# Shaping a minibinder against a thioesterase domain-containing protein

The target, a thioesterase domain-containing protein or one domain of it: MELLVNEPGNVHYTMTIRDEHLSSPGTCHGGVLAGLMDATLGAAALSLAFTAGELVSTVEFKINYLHPVRLHDHLLAHGVVEHSGKTLVVSSALITCPTRDNLVVARGLGTFNRYPATKRDFHELLFPPDTN

The starting minibinder, 68 residues long: SEEYETDDPKDLSKRVKKVRDEGYAKGLKVPLRIREDEDGNVVIDIFVRDPSEPEWELIETATLDMNN

This is the structural model for those sequences.
């Protein structure tokens, strides 16, 4: 999974659904979609805050699950910044399935707090360590 | 393509902005790819794209050195 930044505040993630993403009934687990949504919303905010040497942390986000996601679905998550202020960034995102006629499977909105970065904070935000 | 390395995130940000501004001045799009390398460094690939074409051309890779 890689982050693509088209321009500050406009980003994409792609993801292919595999067996480890499925719930018991053969459908993608909602938690996987929520993780992709949080990453996408946050990355949009981060791609803008980074231009000022800043990081972001999630205040809150919302996801609406619109259609089931299945094994082998190819997902495109597109995140954009809707508003950026001195301390807060609001971003929105859509998750679509290009292999299903660009079906919109989820949408979201998130609020993120801006703060000055250290090298360690920057790495941890982009590549969080495992926690016990 | 060129390579740039720093251990300061402000230097990284300034470098990426400089390269992007130079591309914008030429009328190009300047998309990025952000990844982690095998040593745990943060790596930013900087591309240019002519708006009339779909292809991305890599022009610089900037690395934030996490190990020093």
């Amino acid at each position: 999974m890689e982050l693509l930044v088209n321009e500050p505040g406009n980003v994409h993630y792609t993801m292919t659904i595999r067996d480890e993403h499925l719930s018991s009934p053969g459908t993608c687990h909602g938690g996987v979609l929520a993780g992709l949504m949080d990453a996408t919303l946050g990355a949009a905010a981060l791609s803008l805050a980074f231009t000022a040497g800043e990081l972001v942390s999630t205040v809150e986000f919302k996801i609406n699950y619109l259609h089931p996601v299945r094994l082998h679905d190819h997902l495109l998550a597109h995140g954009v910044v809707e508003h950026s202020g001195k301390t807060l960034v609001v971003s929105s995102a859509l998750i679509t399935c290009p292999t299903r006629d660009n079906l919109v499977v989820a949408r979201g909105l998130g609020t993120f707090n801006r703060y000055p970065a250290t090298k360690r904070d920057f790495h941890e935000l982009l590549f969080p360590p495992d926690t016990n | 393509s060129e390579e740039y390395e720093t251990d300061d995130p402000k230097d990284l940000s300034k470098r990426v902005k400089k390269v992007r501004d130079e591309g914008y001045a030429k009328g190009l799009k300047v998309p990025l790819r952000i990844r982690e390398d095998e040593d745990g460094n943060v790596v930013i690939d900087i591309f240019v794209r002519d708006p009339s074409e779909p292809e991305w051309e890599l022009i610089e890779t900037a690395t934030l050195d996490m190990n020093n």

The site spans the target's N-terminal strand from E2 to P8, a mostly helical patch from F50 to G53, and helix and loop residues between A117 and F127. All structures and binding outcomes here come from computation, not measurement.

Each mutant is made from the best binder so far, called the parent, and compared with it. The first parent is the starting design, which has no reliable placement on the target, so its residues have no contacts to name.

## The binder's strands and the nearby helix

R33→Q/I34→D/R35→F changes three consecutive residues in the binder's second strand. The mutant ranks lower and has no reliable placement either. Aspartate generally suits strands poorly, but no single mutation can be blamed.

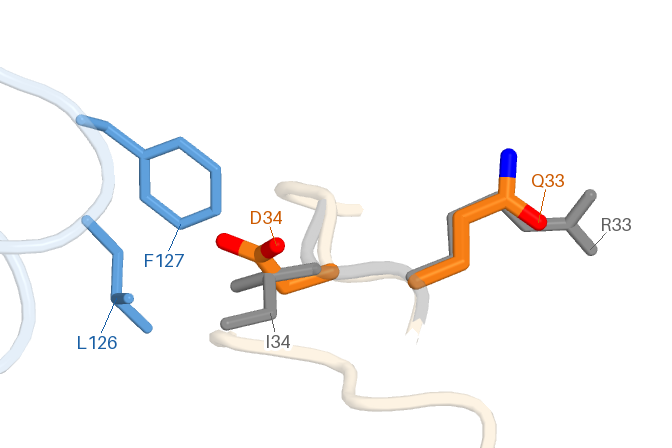
I34→D and R33→Q near target L126 and F127, with the parent overlaid on the mutant's pose, old side chains gray, new ones orange and target residues blue. These views use one predicted model apiece and draw its polar contacts as dashes; the text goes by what most predictions agree on, which may be fewer bonds.

P31→R replaces a rigid proline in that strand with a long, positive side chain. Predicted binding is about the same, and the docking stays uncertain.

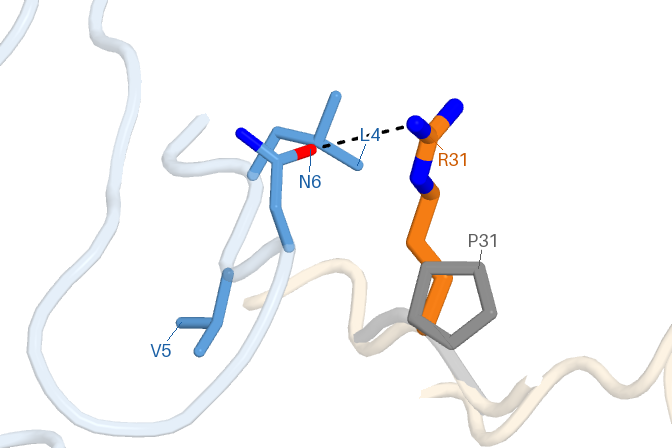
P31→R beside target L4, V5 and N6.

S13→A/I34→V/E36→R removes a hydroxyl from the binder's first helix, trims one strand residue and reverses the charge of another. The predicted effect is neutral, with no dependable contacts to interpret.

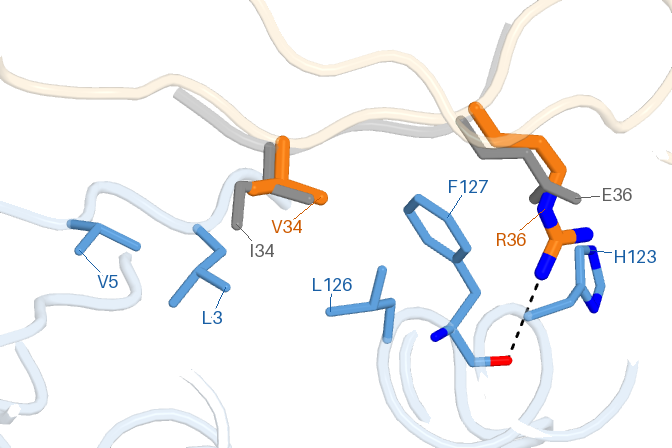
I34→V and E36→R with target L3, V5, H123, L126 and F127.

R35→W trades a charge on the second strand for a large aromatic group. The ranking hardly moves, and the pose remains unsettled.

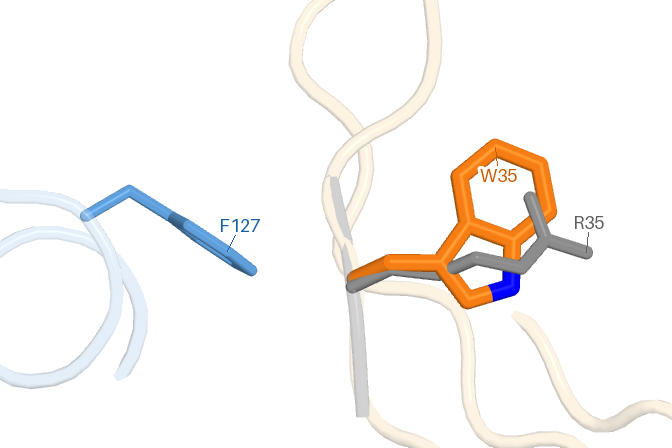
R35→W next to target F127.

E36→D shortens the neighboring side chain while keeping its charge. This mutant ranks about level with the parent.

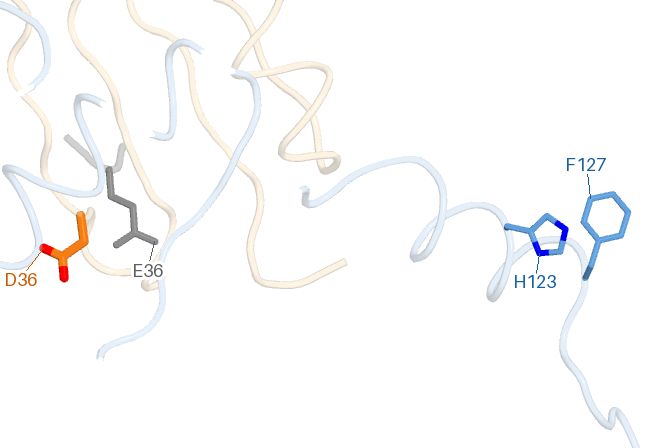
E36→D with target H123 and F127.

P31→V/L32→F/D65→E alters two second-strand residues and lengthens an acidic loop residue. Predicted binding is weaker. Without a trustworthy complex, the cause stays open.

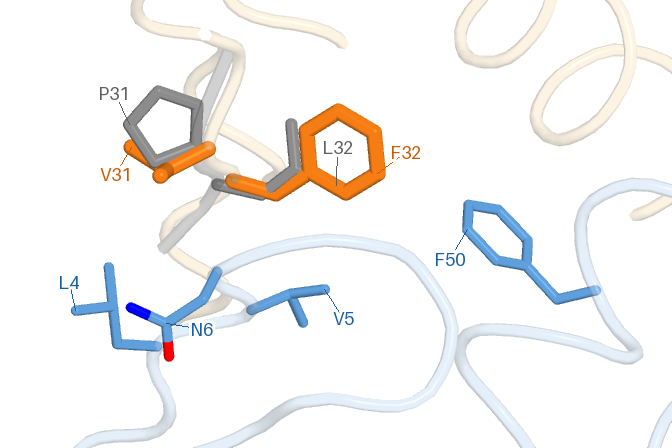
L32→F and P31→V with target L4, V5, N6 and F50.

L64→W enlarges a hydrophobic residue in the fourth strand. It makes no appreciable difference to the ranking, and the binder remains unplaced.

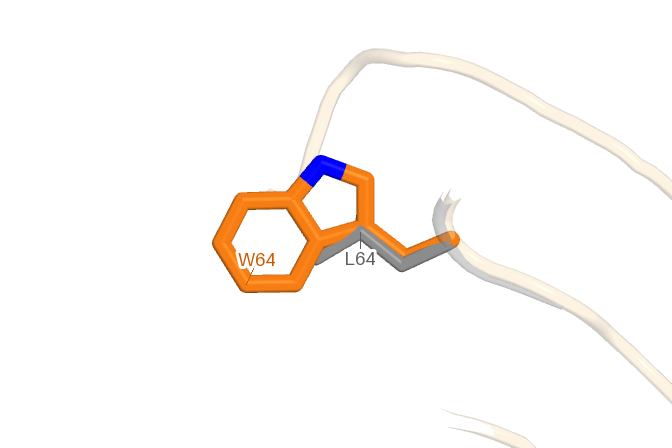
L64→W, with the parent overlaid on the mutant's pose and no target residue close enough to draw.

E36→Q swaps the second-strand acid for an amide of similar size. The predicted effect is negligible.

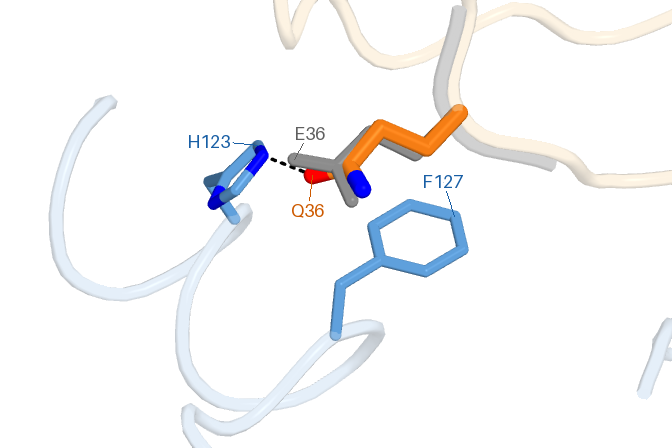
E36→Q beside target H123 and F127.

Y24→P puts proline in place of an aromatic residue in the first helix. Predicted binding is essentially unchanged. Proline often disrupts helices, but a comparison of two uncertain complexes may not reveal such a cost.

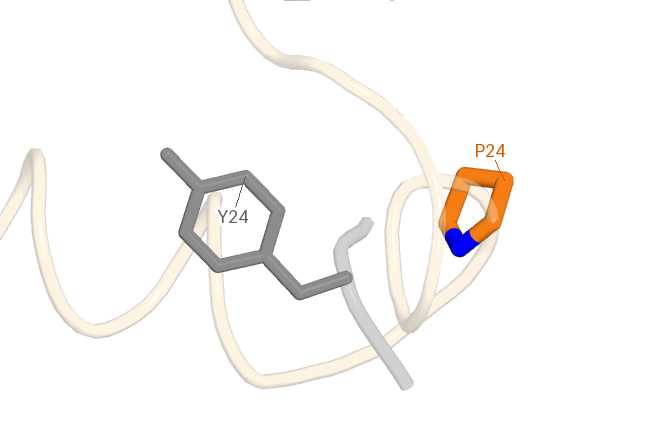
Y24→P, with the parent superimposed on the mutant's pose and no target residue within drawing range.

P31→M gives the second strand a flexible, nonpolar side chain. The predicted effect is negative, and there are no reliable contacts to explain it.

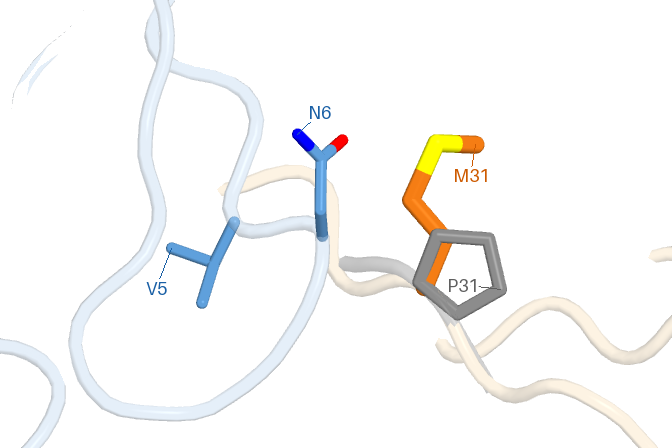
P31→M near target V5 and N6.

E36→V replaces the acid with a branched residue common in strands. The mutant ranks about where the parent does, still without a settled pose.

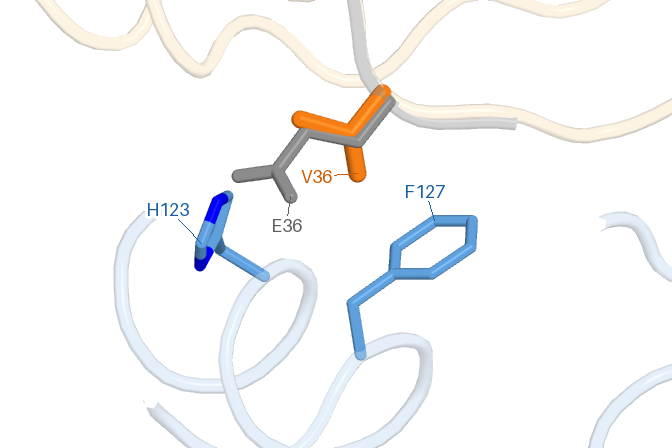
E36→V with target H123 and F127.

I44→R introduces a charge at a hydrophobic position in the third strand. This mutant ranks lower. Arginine might disturb the binder's own packing, though the uncertain docking offers no evidence. The starting design remains the parent.

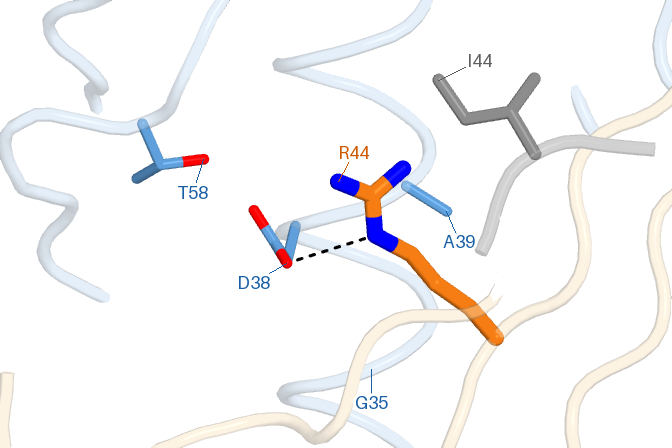
I44→R near target G35, D38, A39 and T58, with the parent overlaid on the mutant's pose.

## The start of the binder's first helix

P9→I replaces a proline early in the helix, one with no assignable target contact. Predicted binding is much stronger, and this mutant becomes the parent.

The binder now has a credible pose, with its I9 nestled against target F50, A117, T118, K119 and F122. Isoleucine plausibly supplies the nonpolar bulk that the two phenylalanines can enclose, though removing proline may also change the local backbone. With the binder placed, its other residues have contacts that can be followed too.

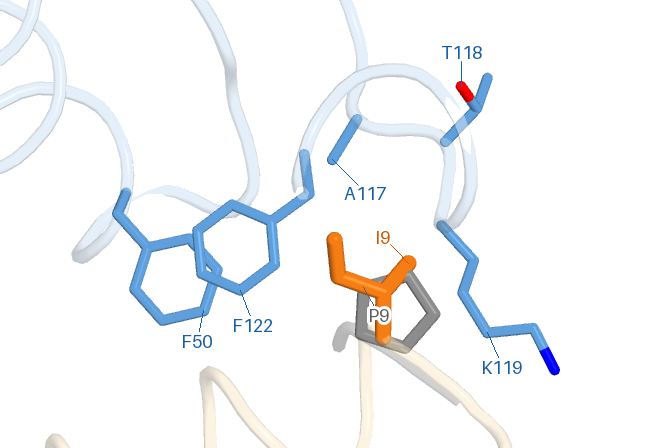
P9→I among target F50, A117, T118, K119 and F122.

## The binder's second strand

K29→M/P31→I/R33→Y makes three strand positions more hydrophobic. In the parent, K29 grazes target E7, P31 rests on target N6, and R33 lies against target E2 and L4. The mutant ranks far lower.

M29 has no persistent partner, I31 meets target L4 and N6, and Y33 keeps target L4 but loses E2. Elsewhere, binder V42 gains contact with target L126. Removing positive side chains near two target glutamates is a plausible cost, although the mutations cannot be separated.

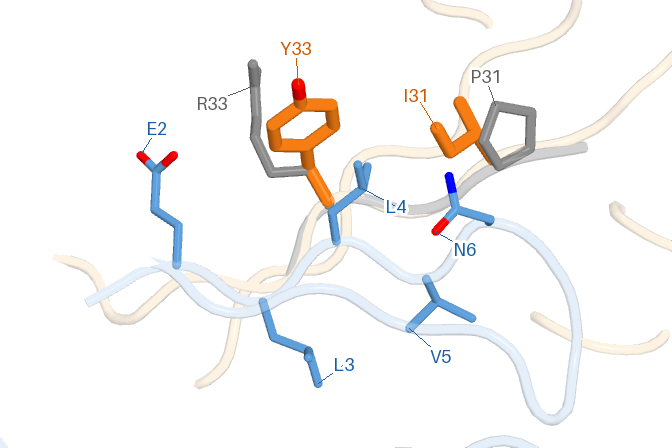
R33→Y and P31→I along target E2, L3, L4, V5 and N6.

E36→L replaces a glutamate that hydrogen-bonds to target H123 and leans on target F127. The predicted effect is negative.

Leucine keeps the F127 contact, but its side chain cannot make the hydrogen bond. Binder P31 also loses its packing against target N6, as does binder I34 against target V5, so the glutamate may help seat the whole strand. The earlier substitutions at position 36 were perhaps neutral because that parent had no settled interface to lose.

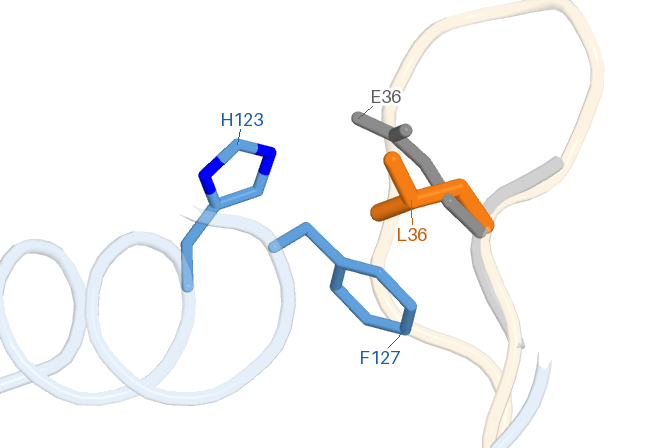
E36→L beside target H123 and F127.

Y24→Q/P31→K/L32→R changes one helix residue and two strand residues. Y24 just reaches target P8, P31 contacts target N6, and L32 both packs against target V5 and pairs with it through a backbone hydrogen bond. Predicted binding is much weaker, and the binder no longer docks reliably.

Arginine could in principle keep the backbone bond, but its charge is a poor match for valine and may upset the strand pairing. The other two mutations could also contribute.

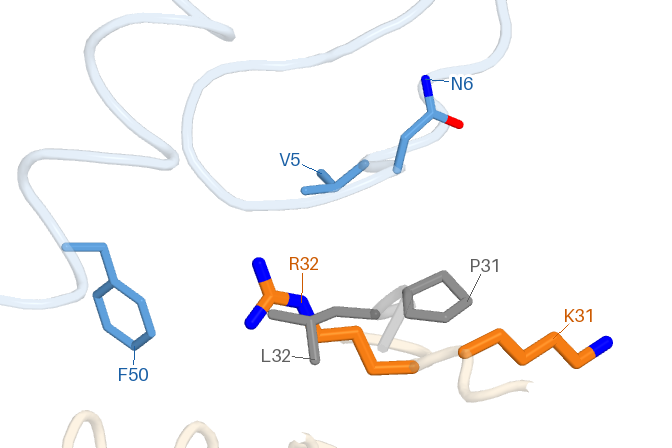
L32→R and P31→K with target V5, N6 and F50.

## The helix face and the flanking strands

R20→F changes a first-helix arginine that sits against target P8. The mutant ranks higher and is carried forward as the parent, with I9 retained.

F20 keeps the contact with target P8 and adds target T51. Binder V42 now reaches target L126, while binder P31 loosens from target N6. Aromatic rings often stack well against proline, so phenylalanine probably suits this surface better than a flexible, charged chain.

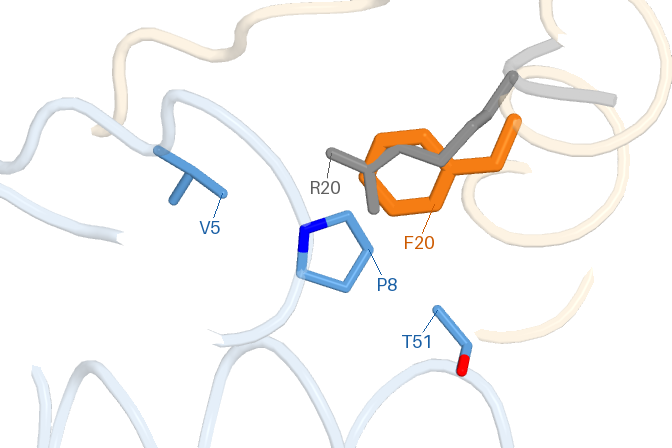
R20→F with target V5, P8 and T51.

K10→L/P31→R/L64→F spans the first helix and the second and fourth strands. K10 has no lasting target contact, P31 only brushes target V5 and N6, and L64 lies against target K119 and F122. The predicted effect is positive, and all three mutations pass into the parent.

L10 lightly touches target G53, R31 rests on target L4 and hydrogen-bonds to target N6, and F64 keeps leucine's partners. Binder F20 exchanges target T51 for V5 and E7, while binder I9 gives up target T118 and K119.

The new hydrogen bond and aromatic packing against target F122 are both plausible contributors, but neither is isolated. P31→R alone and the aromatic L64→W were each neutral in the starting design, so any benefit at these positions may depend on an established pose.

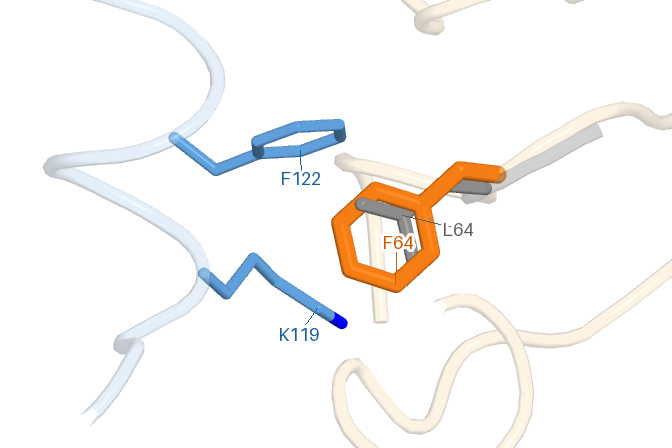
L64→F against target K119 and F122.

R35→K keeps the positive charge of a second-strand residue that only skims target F127. Predicted binding is about the same, and the parent is retained. Lysine makes the same glancing contact, which suggests a peripheral position, consistent with the neutral R35→W.

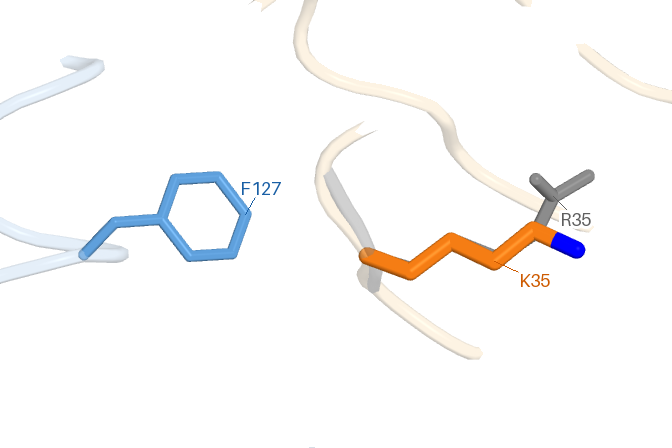
R35→K next to target F127.

## The whole interface

The best design overall carries P9→I/K10→L/R20→F/P31→R/L64→F. It ranks far higher than the starting design, and its interface is predicted with confidence.

Its sequence: SEEYETDDILDLSKRVKKVFDEGYAKGLKVRLRIREDEDGNVVIDIFVRDPSEPEWELIETATFDMNN

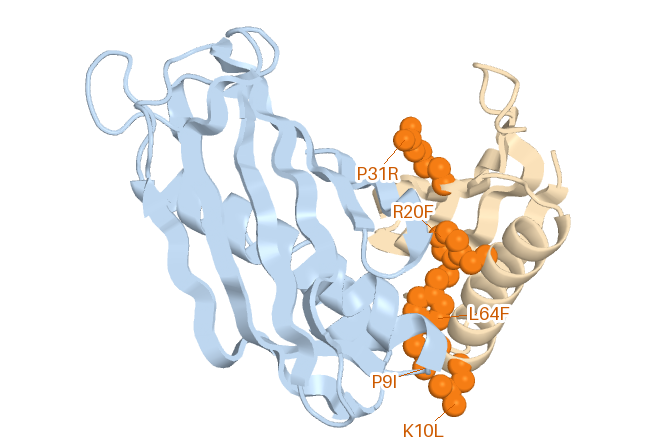
The whole final complex, with the target pale blue, the binder pale orange and side chains that differ from the start as orange spheres.

The predictions favor, above all, a hydrophobic anchor against target F50 and F122. Isoleucine at binder position 9 has the clearest support, as a single mutation with a large predicted gain. Binder L12, V16 and F64 extend that nonpolar surface, and binder S13 hydrogen-bonds to the backbone of target F50 and G53. Farther along the helix, position 20 favors phenylalanine over arginine beside target P8.

They also favor a strand that pairs with the target's N-terminal strand. Binder L32 and I34 make backbone hydrogen bonds to target V5 and L3, respectively, and pack their nonpolar side chains against the same residues. Long, positive side chains fit alongside, with binder R31 reaching target N6 and binder R33 lying by target E2, though the support for these comes from combined mutations.

Near the target's C-terminus, the modelled interface mixes polar and nonpolar contacts. Binder position 36 favors glutamate, which hydrogen-bonds to target H123, while binder V42 fits against target F122, H123, L126 and F127. The binder's backbone adds hydrogen bonds from G40 to target H123, and from D7, D65 and N68 to target K119.

The predictions argue against trading the hydrogen bond at position 36 for leucine's packing alone. More tentatively, they disfavor charges at the nonpolar binder positions 32, 34 and 44, and the removal of positive residues near the target's glutamates. Added hydrophobicity appears to help where it meets a nonpolar partner and leaves the polar contacts intact.